Changing a nanobody against the Pathogenicity locus protein

The target is the Pathogenicity locus protein, or possibly one domain of it: MNSEKEILKSLQVIPGIGKSIAGDLYFLGIRSVSDLKNKNPQLLYDKMTHLTGVQHDRCLLYVFRCAVYFASTIKHEKKKLDWWYWKD

The binder is a nanobody (VHH), which starts as: QLQLVESGGGLVQPGGSLRLSCEASGFSLSLSYSYWYRQAPGKQRELVAFISSYGRTKYADSVKGRFTISRDNAKNTVYLQMNSLRPEDTAIYYCVTHRLGGGRYSSYWGKGTPVTVSS

Computed backbone of the complex, before any changes:
Amino acid sequence: MNSEKEILKSLQVIPGIGKSIAGDLYFLGIRSVSDLKNKNPQLLYDKMTHLTGVQHDRCLLYVFRCAVYFASTIKHEKKKLDWWYWKD
Amino acid sequence: QLQLVESGGGLVQPGGSLRLSCEASGFSLSLSYSYWYRQAPGKQRELVAFISSYGRTKYADSVKGRFTISRDNAKNTVYLQMNSLRPEDTAIYYCVTHRLGGGRYSSYWGKGTPVTVSS
């Protein structure tokens, strides 16, 4: 079973995810990159608002979109690894 | 037993400062989300300050620039530094923490610490 430290480190391989956002994913119950496979980024973002009771910056949603793409795709397009690509 | 205990409230003059403390017992504040709420007599409870698991903060407009929320994980304590206090800051202040551990969501509330700002 991976330690909290190991889990947080493993999540940080995702583009745009440092210690800060890795902590958010951990809070949401994400324990590995593969846990993000085929997740709905809008639902992850809405869950943050629901569980915390605080409106989060929309950049968090864009990072979640990028993270789900990263986890769900074997071969990645370089531009889609930039979280700002996922802006509305 | 799992609890949050607030302290540091009291009577203070307008323009003064107080630091509220909220110590968690029976669980860790690490990777949790913490809040200060307040409730004045006859008014609804309102969010004062928020700190995320990674340290991002948000404040009610009425306290922005005057109050600072922080967390010390080594002391298992959340703080609210209140500066430039005004009579309208008079309220009971509550510490709240949300955790998701082992797939379970938990919400803990302190009993509150009263703050009175008056001459």

Residues are numbered sequentially along each chain, with no antibody numbering scheme. The site on the target spans helices and loops. The helices supply hydrophobic side chains such as F27, M48 and L51, polar or charged ones such as K19, S20, D24 and T52, and the tiny G23, while a loop adds V54, Q55 and H56. Every structure here, and every rise, fall or lack of change in binding, is computed rather than measured.

The first step changes R to D at position 56, in the binder's CDR2. The starting design cannot be placed reliably on the target, so the arginine has no known partners. Computed binding goes down. The variant's placement is also uncertain, though the reversal of charge is a plausible cause.

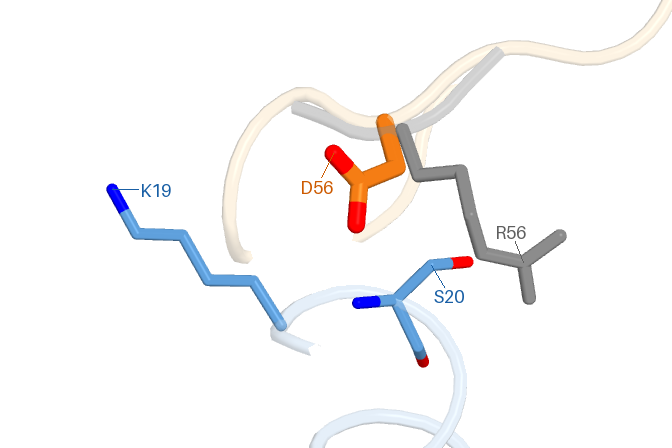
R to D at position 56 near target K19 and S20, with the old binder overlaid on the new pose, the old side chain gray, the new one orange and target residues blue. Here and below, any dashes link polar atoms that lie close in one sampled model; the text counts only contacts that most of the models share.

Again from the start, the change is Y to S at position 54 in CDR2, where the tyrosine's contacts are unknown. Computed binding falls. No dependable pose emerges to explain this, but serine offers much less packing surface than a ring.

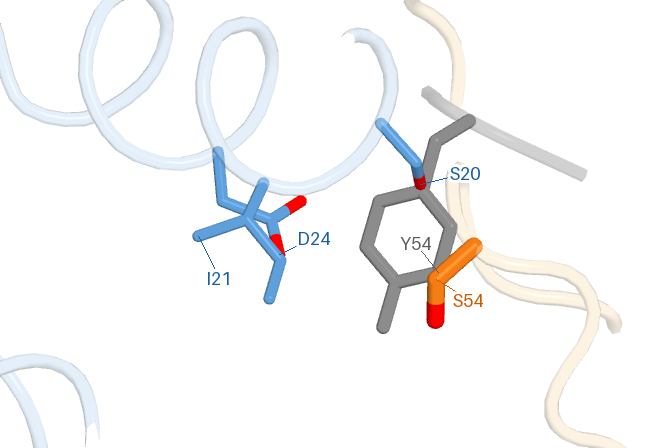
Y to S at position 54, with target S20, I21 and D24.

In CDR1, S to R at position 30 replaces a small residue, also without assigned contacts, with a long, positive one. This lowers computed binding. The model remains too uncertain to say why.

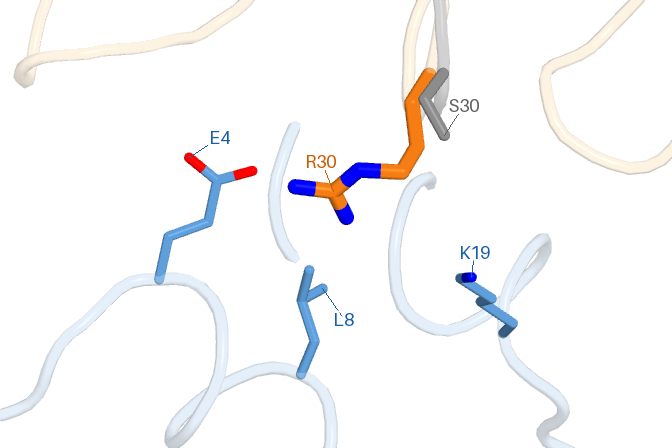
S to R at position 30 near target E4, L8 and K19, with the old binder overlaid on the new pose.

The next step pairs Y to A at position 54 with H to F at position 98 in CDR3, neither old residue having known partners. Together they send computed binding down. There is no trustworthy pose, and the loss cannot be assigned to either change alone.

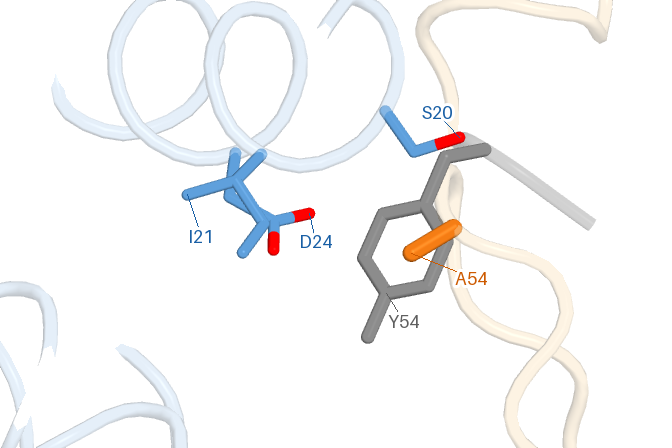
Y to A at position 54, with target S20, I21 and D24.

Y to F at position 33 removes just the hydroxyl from a CDR1 tyrosine whose contacts are still undefined. Computed binding drops. Although the variant cannot be placed either, the result suggests that the hydroxyl does something useful.

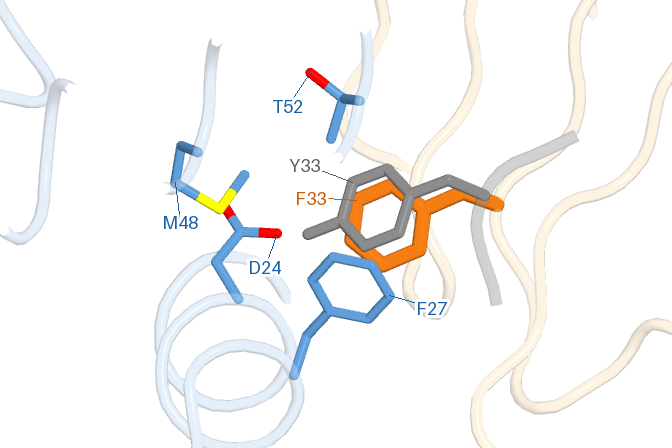
Y to F at position 33, with target D24, F27, M48 and T52.

Y to N at position 54 comes with Y to P at position 105 in CDR3, replacing two tyrosines with unknown contacts. The result is lower computed binding, and the start remains the working design. The pose is again unresolved; losing either ring, or constraining the loop with proline, could be responsible.

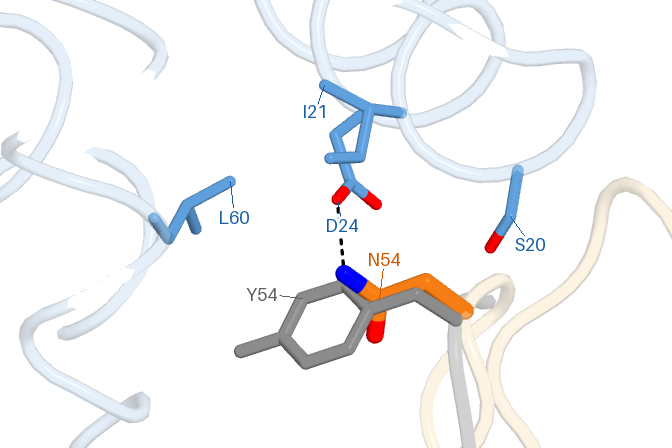
Y to N at position 54 near target S20, I21, D24 and L60, with the old binder overlaid on the new pose.

Another pair combines Y to F at position 54 with S to K at position 107 in CDR3, again with no contacts known for the old residues. Computed binding goes up, and both changes enter the working design. The binder now has a credible pose, with its F54 resting against target K19, S20 and G23 and its K107 making no lasting contact. The ring may suit the exposed helix surface around the glycine, but this step does not separate the two changes.

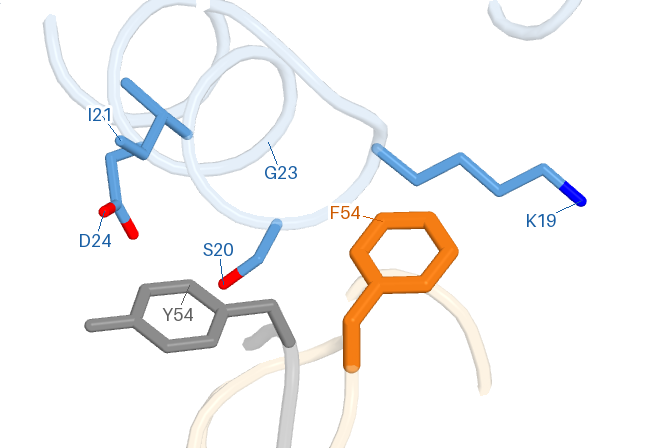
Y to F at position 54, with target K19, S20, I21, G23 and D24.

F to T at position 54 exchanges that ring, lying against target K19, S20 and G23, for a short, branched side chain. Computed binding goes down sharply. The pose becomes unreliable, probably because threonine cannot cover the same stretch of helix.

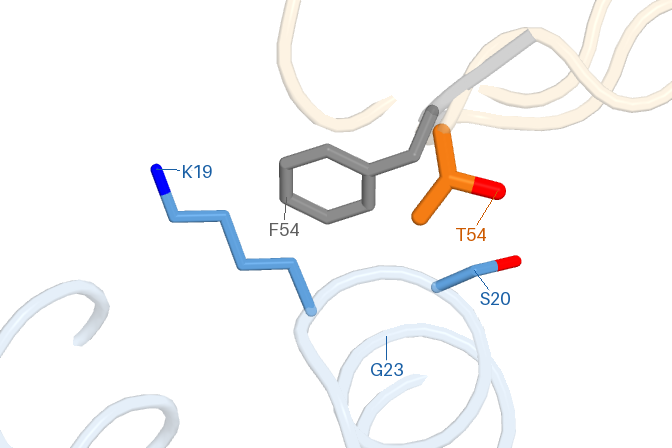
F to T at position 54 near target K19, S20 and G23, with the variant overlaid on the earlier pose.

R to S at position 56 replaces an arginine that hydrogen-bonds to target S20 and forms a salt bridge with target D24. Computed binding declines. The serine only grazes target D57, and the binder shifts: its Y33 gains packing against target D24, while its S53 hydrogen-bonds to that aspartate and, through its own backbone, to target S20. Binder L31, F50 and F54 lose their packing against target E4, T52 and K19, respectively. The new contacts apparently do not repay the losses.

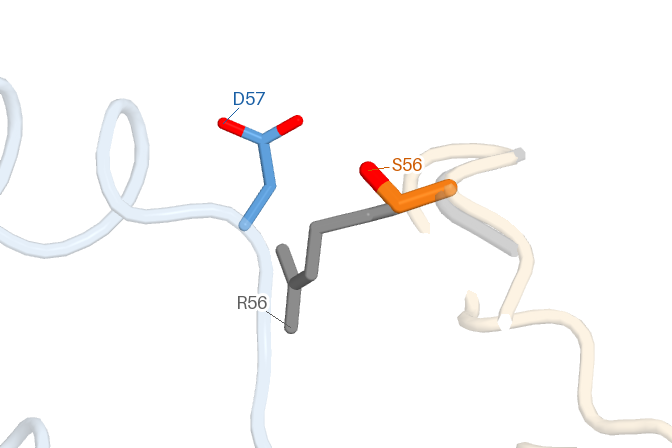
R to S at position 56 near target D57, with the old binder overlaid on the new pose.

Binder Y33 hydrogen-bonds to target D24 and sits against target F27, M48 and T52. With Y to N at position 33, computed binding falls steeply. No reliable pose remains. Asparagine can form hydrogen bonds, but it is probably too short to reach the aspartate while filling the ring's space.

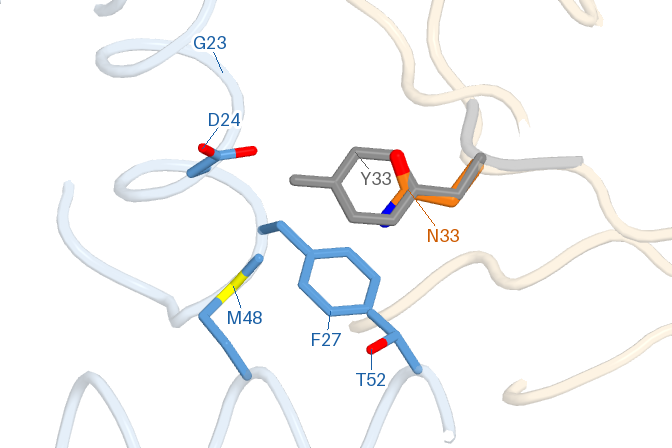
Y to N at position 33 near target G23, D24, F27, M48 and T52, with the variant overlaid on the earlier pose.

Y to I at position 33 offers a hydrophobic side chain to those same partners of the tyrosine. The drop in computed binding is large, and this variant cannot be placed with confidence. Taken with the phenylalanine and asparagine results, this suggests that the position needs both ring and hydroxyl.

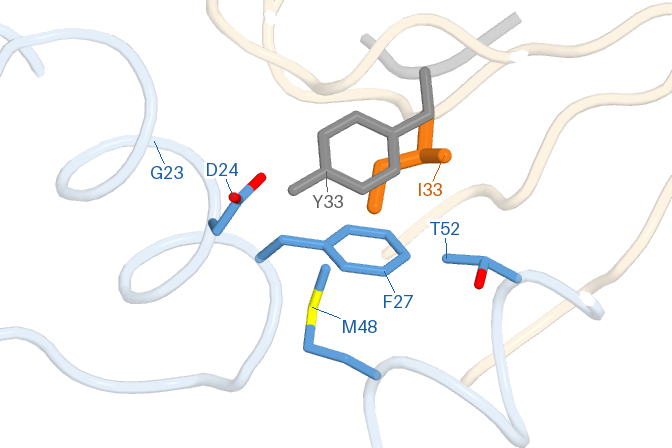
Y to I at position 33, with target G23, D24, F27, M48 and T52.

G to A at position 102 adds a methyl group to a CDR3 residue that has no consistent contact with the target. Computed binding rises, and the working design takes on the alanine. It has no consistent contact either, so contacts do not explain the gain; a less flexible loop is one possibility.

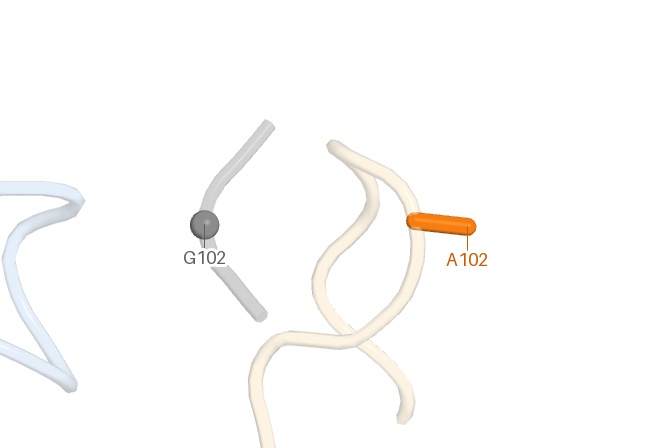
G to A at position 102, with the old binder overlaid on the new pose and no target residue near enough to draw.

H to L at position 98 replaces a histidine that leans on target F27 and L51 and hydrogen-bonds to the latter's backbone. Up goes computed binding, and the change is kept. Leucine gives up the hydrogen bond but packs against target F27, L51 and T52, and binder L100 now meets target F27 too. A nonpolar fit seems to be worth more than that bond on this largely hydrophobic patch. Phenylalanine appears here only in the earlier paired step, so its own effect is unknown.

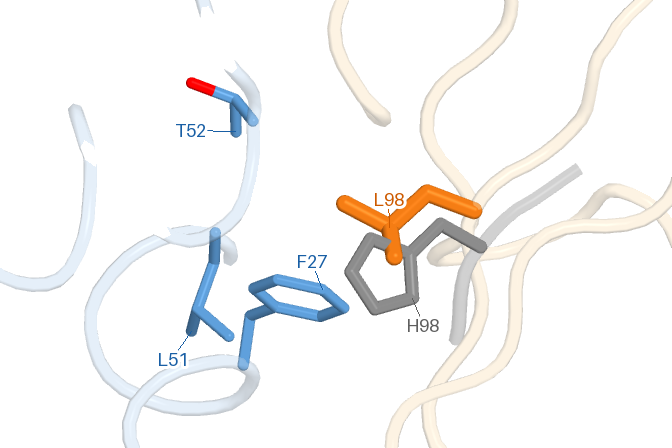
H to L at position 98, with target F27, L51 and T52.

F to N at position 54 puts a small amide where the ring covers target K19, S20 and G23. Computed binding goes down. Asparagine touches and hydrogen-bonds to target S20 but loses the other two partners, suggesting that broad coverage matters more here than a polar link.

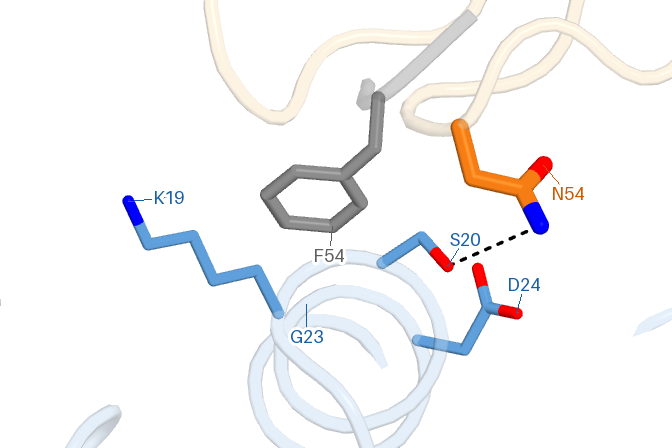
F to N at position 54, with target K19, S20, G23 and D24.

R to E at position 104 reverses the charge of a CDR3 residue with no persistent target partner. Computed binding stays about the same, and the working design keeps arginine. Glutamate finds no persistent partner either, which probably explains the tolerance.

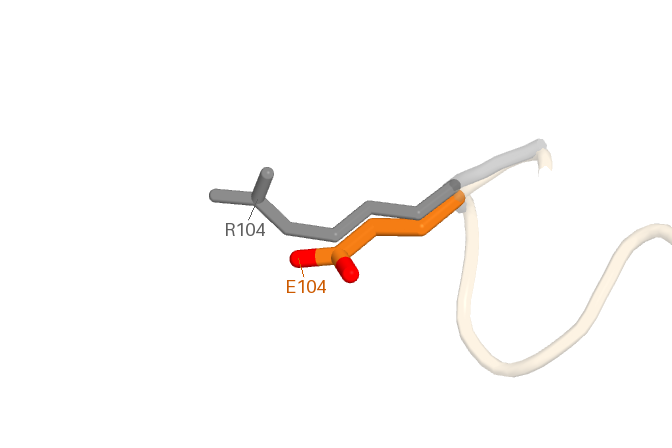
R to E at position 104, with no target residue near enough to draw.

Binder Y105 lies against target F27, K47 and L51 and hydrogen-bonds to the backbone of that F27. Y to N at position 105 takes computed binding far down. Asparagine merely brushes target L51, and likely lacks the reach and surface to replace either the bond or the packing.

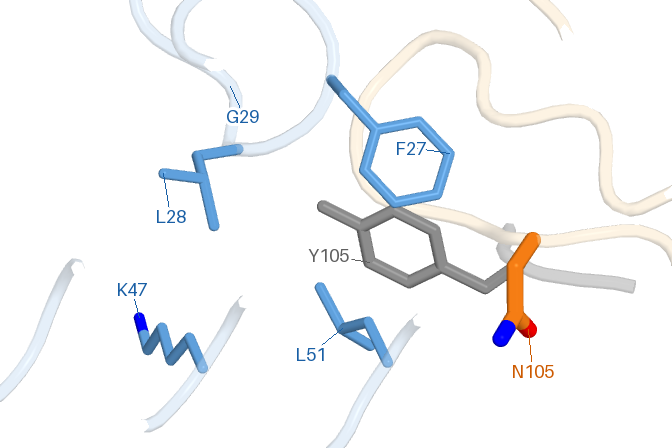
Y to N at position 105, with target F27, L28, G29, K47 and L51.

K to H at position 58 in CDR2 is tried together with Y to S at position 105. The lysine runs along target V54 and Q55 and hydrogen-bonds to the latter's backbone, while the tyrosine holds the contacts just described. Computed binding goes down by a wide margin. Histidine only skims target V54 and Q55, serine hardly reaches target L51, and binder L31 loses its packing against target Y26. Given the previous step, losing the tyrosine could account for much of this, but the share of each change is unknown.

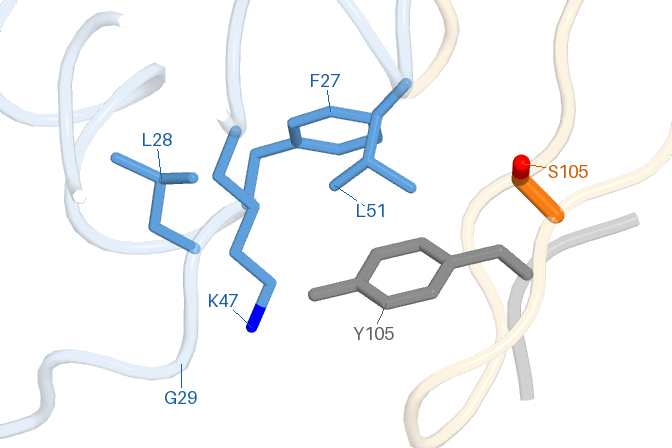
Y to S at position 105, with target F27, L28, G29, K47 and L51.

R to N at position 56 substitutes a neutral amide for the arginine linked to target S20 and D24. Computed binding ends up lower. Asparagine keeps the hydrogen bond to target S20 but cannot form the salt bridge. Since aspartate and serine also lose ground here, the long, positive side chain seems to be what counts.

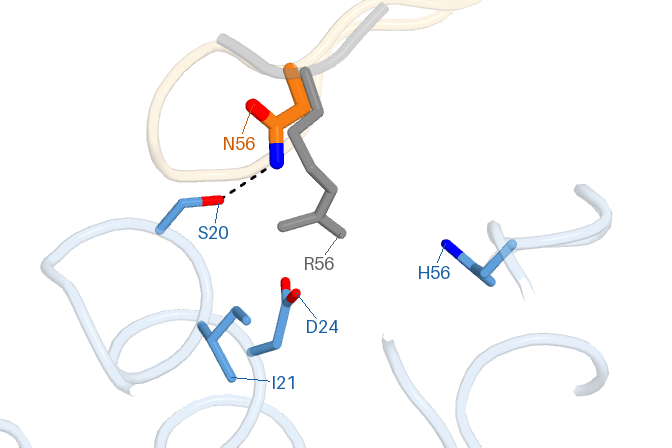
R to N at position 56, with target S20, I21, D24 and H56.

The best design of the series carries Y to F at position 54, H to L at position 98, G to A at position 102 and S to K at position 107. Its computed binding is far above that of the start, and its interface is predicted with confidence. Its sequence is: QLQLVESGGGLVQPGGSLRLSCEASGFSLSLSYSYWYRQAPGKQRELVAFISSFGRTKYADSVKGRFTISRDNAKNTVYLQMNSLRPEDTAIYYCVTLRLGAGRYSKYWGKGTPVTVSS

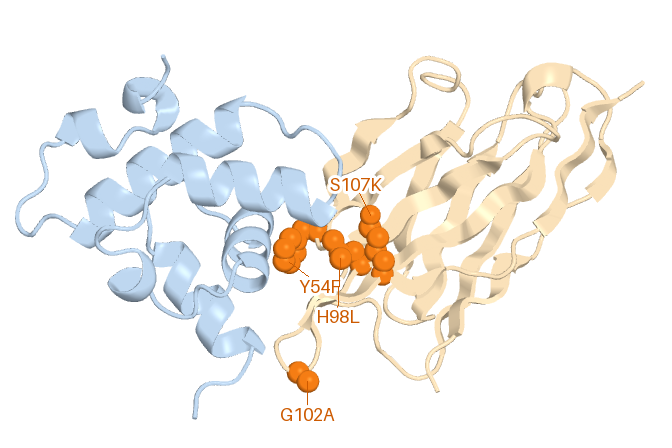
The whole final complex, with the target pale blue, the binder pale orange and the side chains that differ from the start as orange spheres.

For this target, the predictions favor a binder that covers the patch around target F27, L51 and T52 with aromatic and aliphatic side chains. That means tyrosines at binder positions 33 and 105, each combining ring packing with a hydrogen bond, and leucine at 98, supported by L100. Along the target helix from K19 to D24, they favor phenylalanine at binder position 54 for coverage and arginine at 56 to pair with the aspartate.

Binder L31, Y35, F50 and K58 complete the modelled interface, though none is tested alone. Away from the contacts, alanine is preferred to glycine at binder position 102, position 104 accepts either charge, and the separate value of K107 is unknown. The predictions argue against shrinking the rings at binder positions 33, 54 and 105, removing the hydroxyl at 33, or neutralizing or reversing the charge at 56.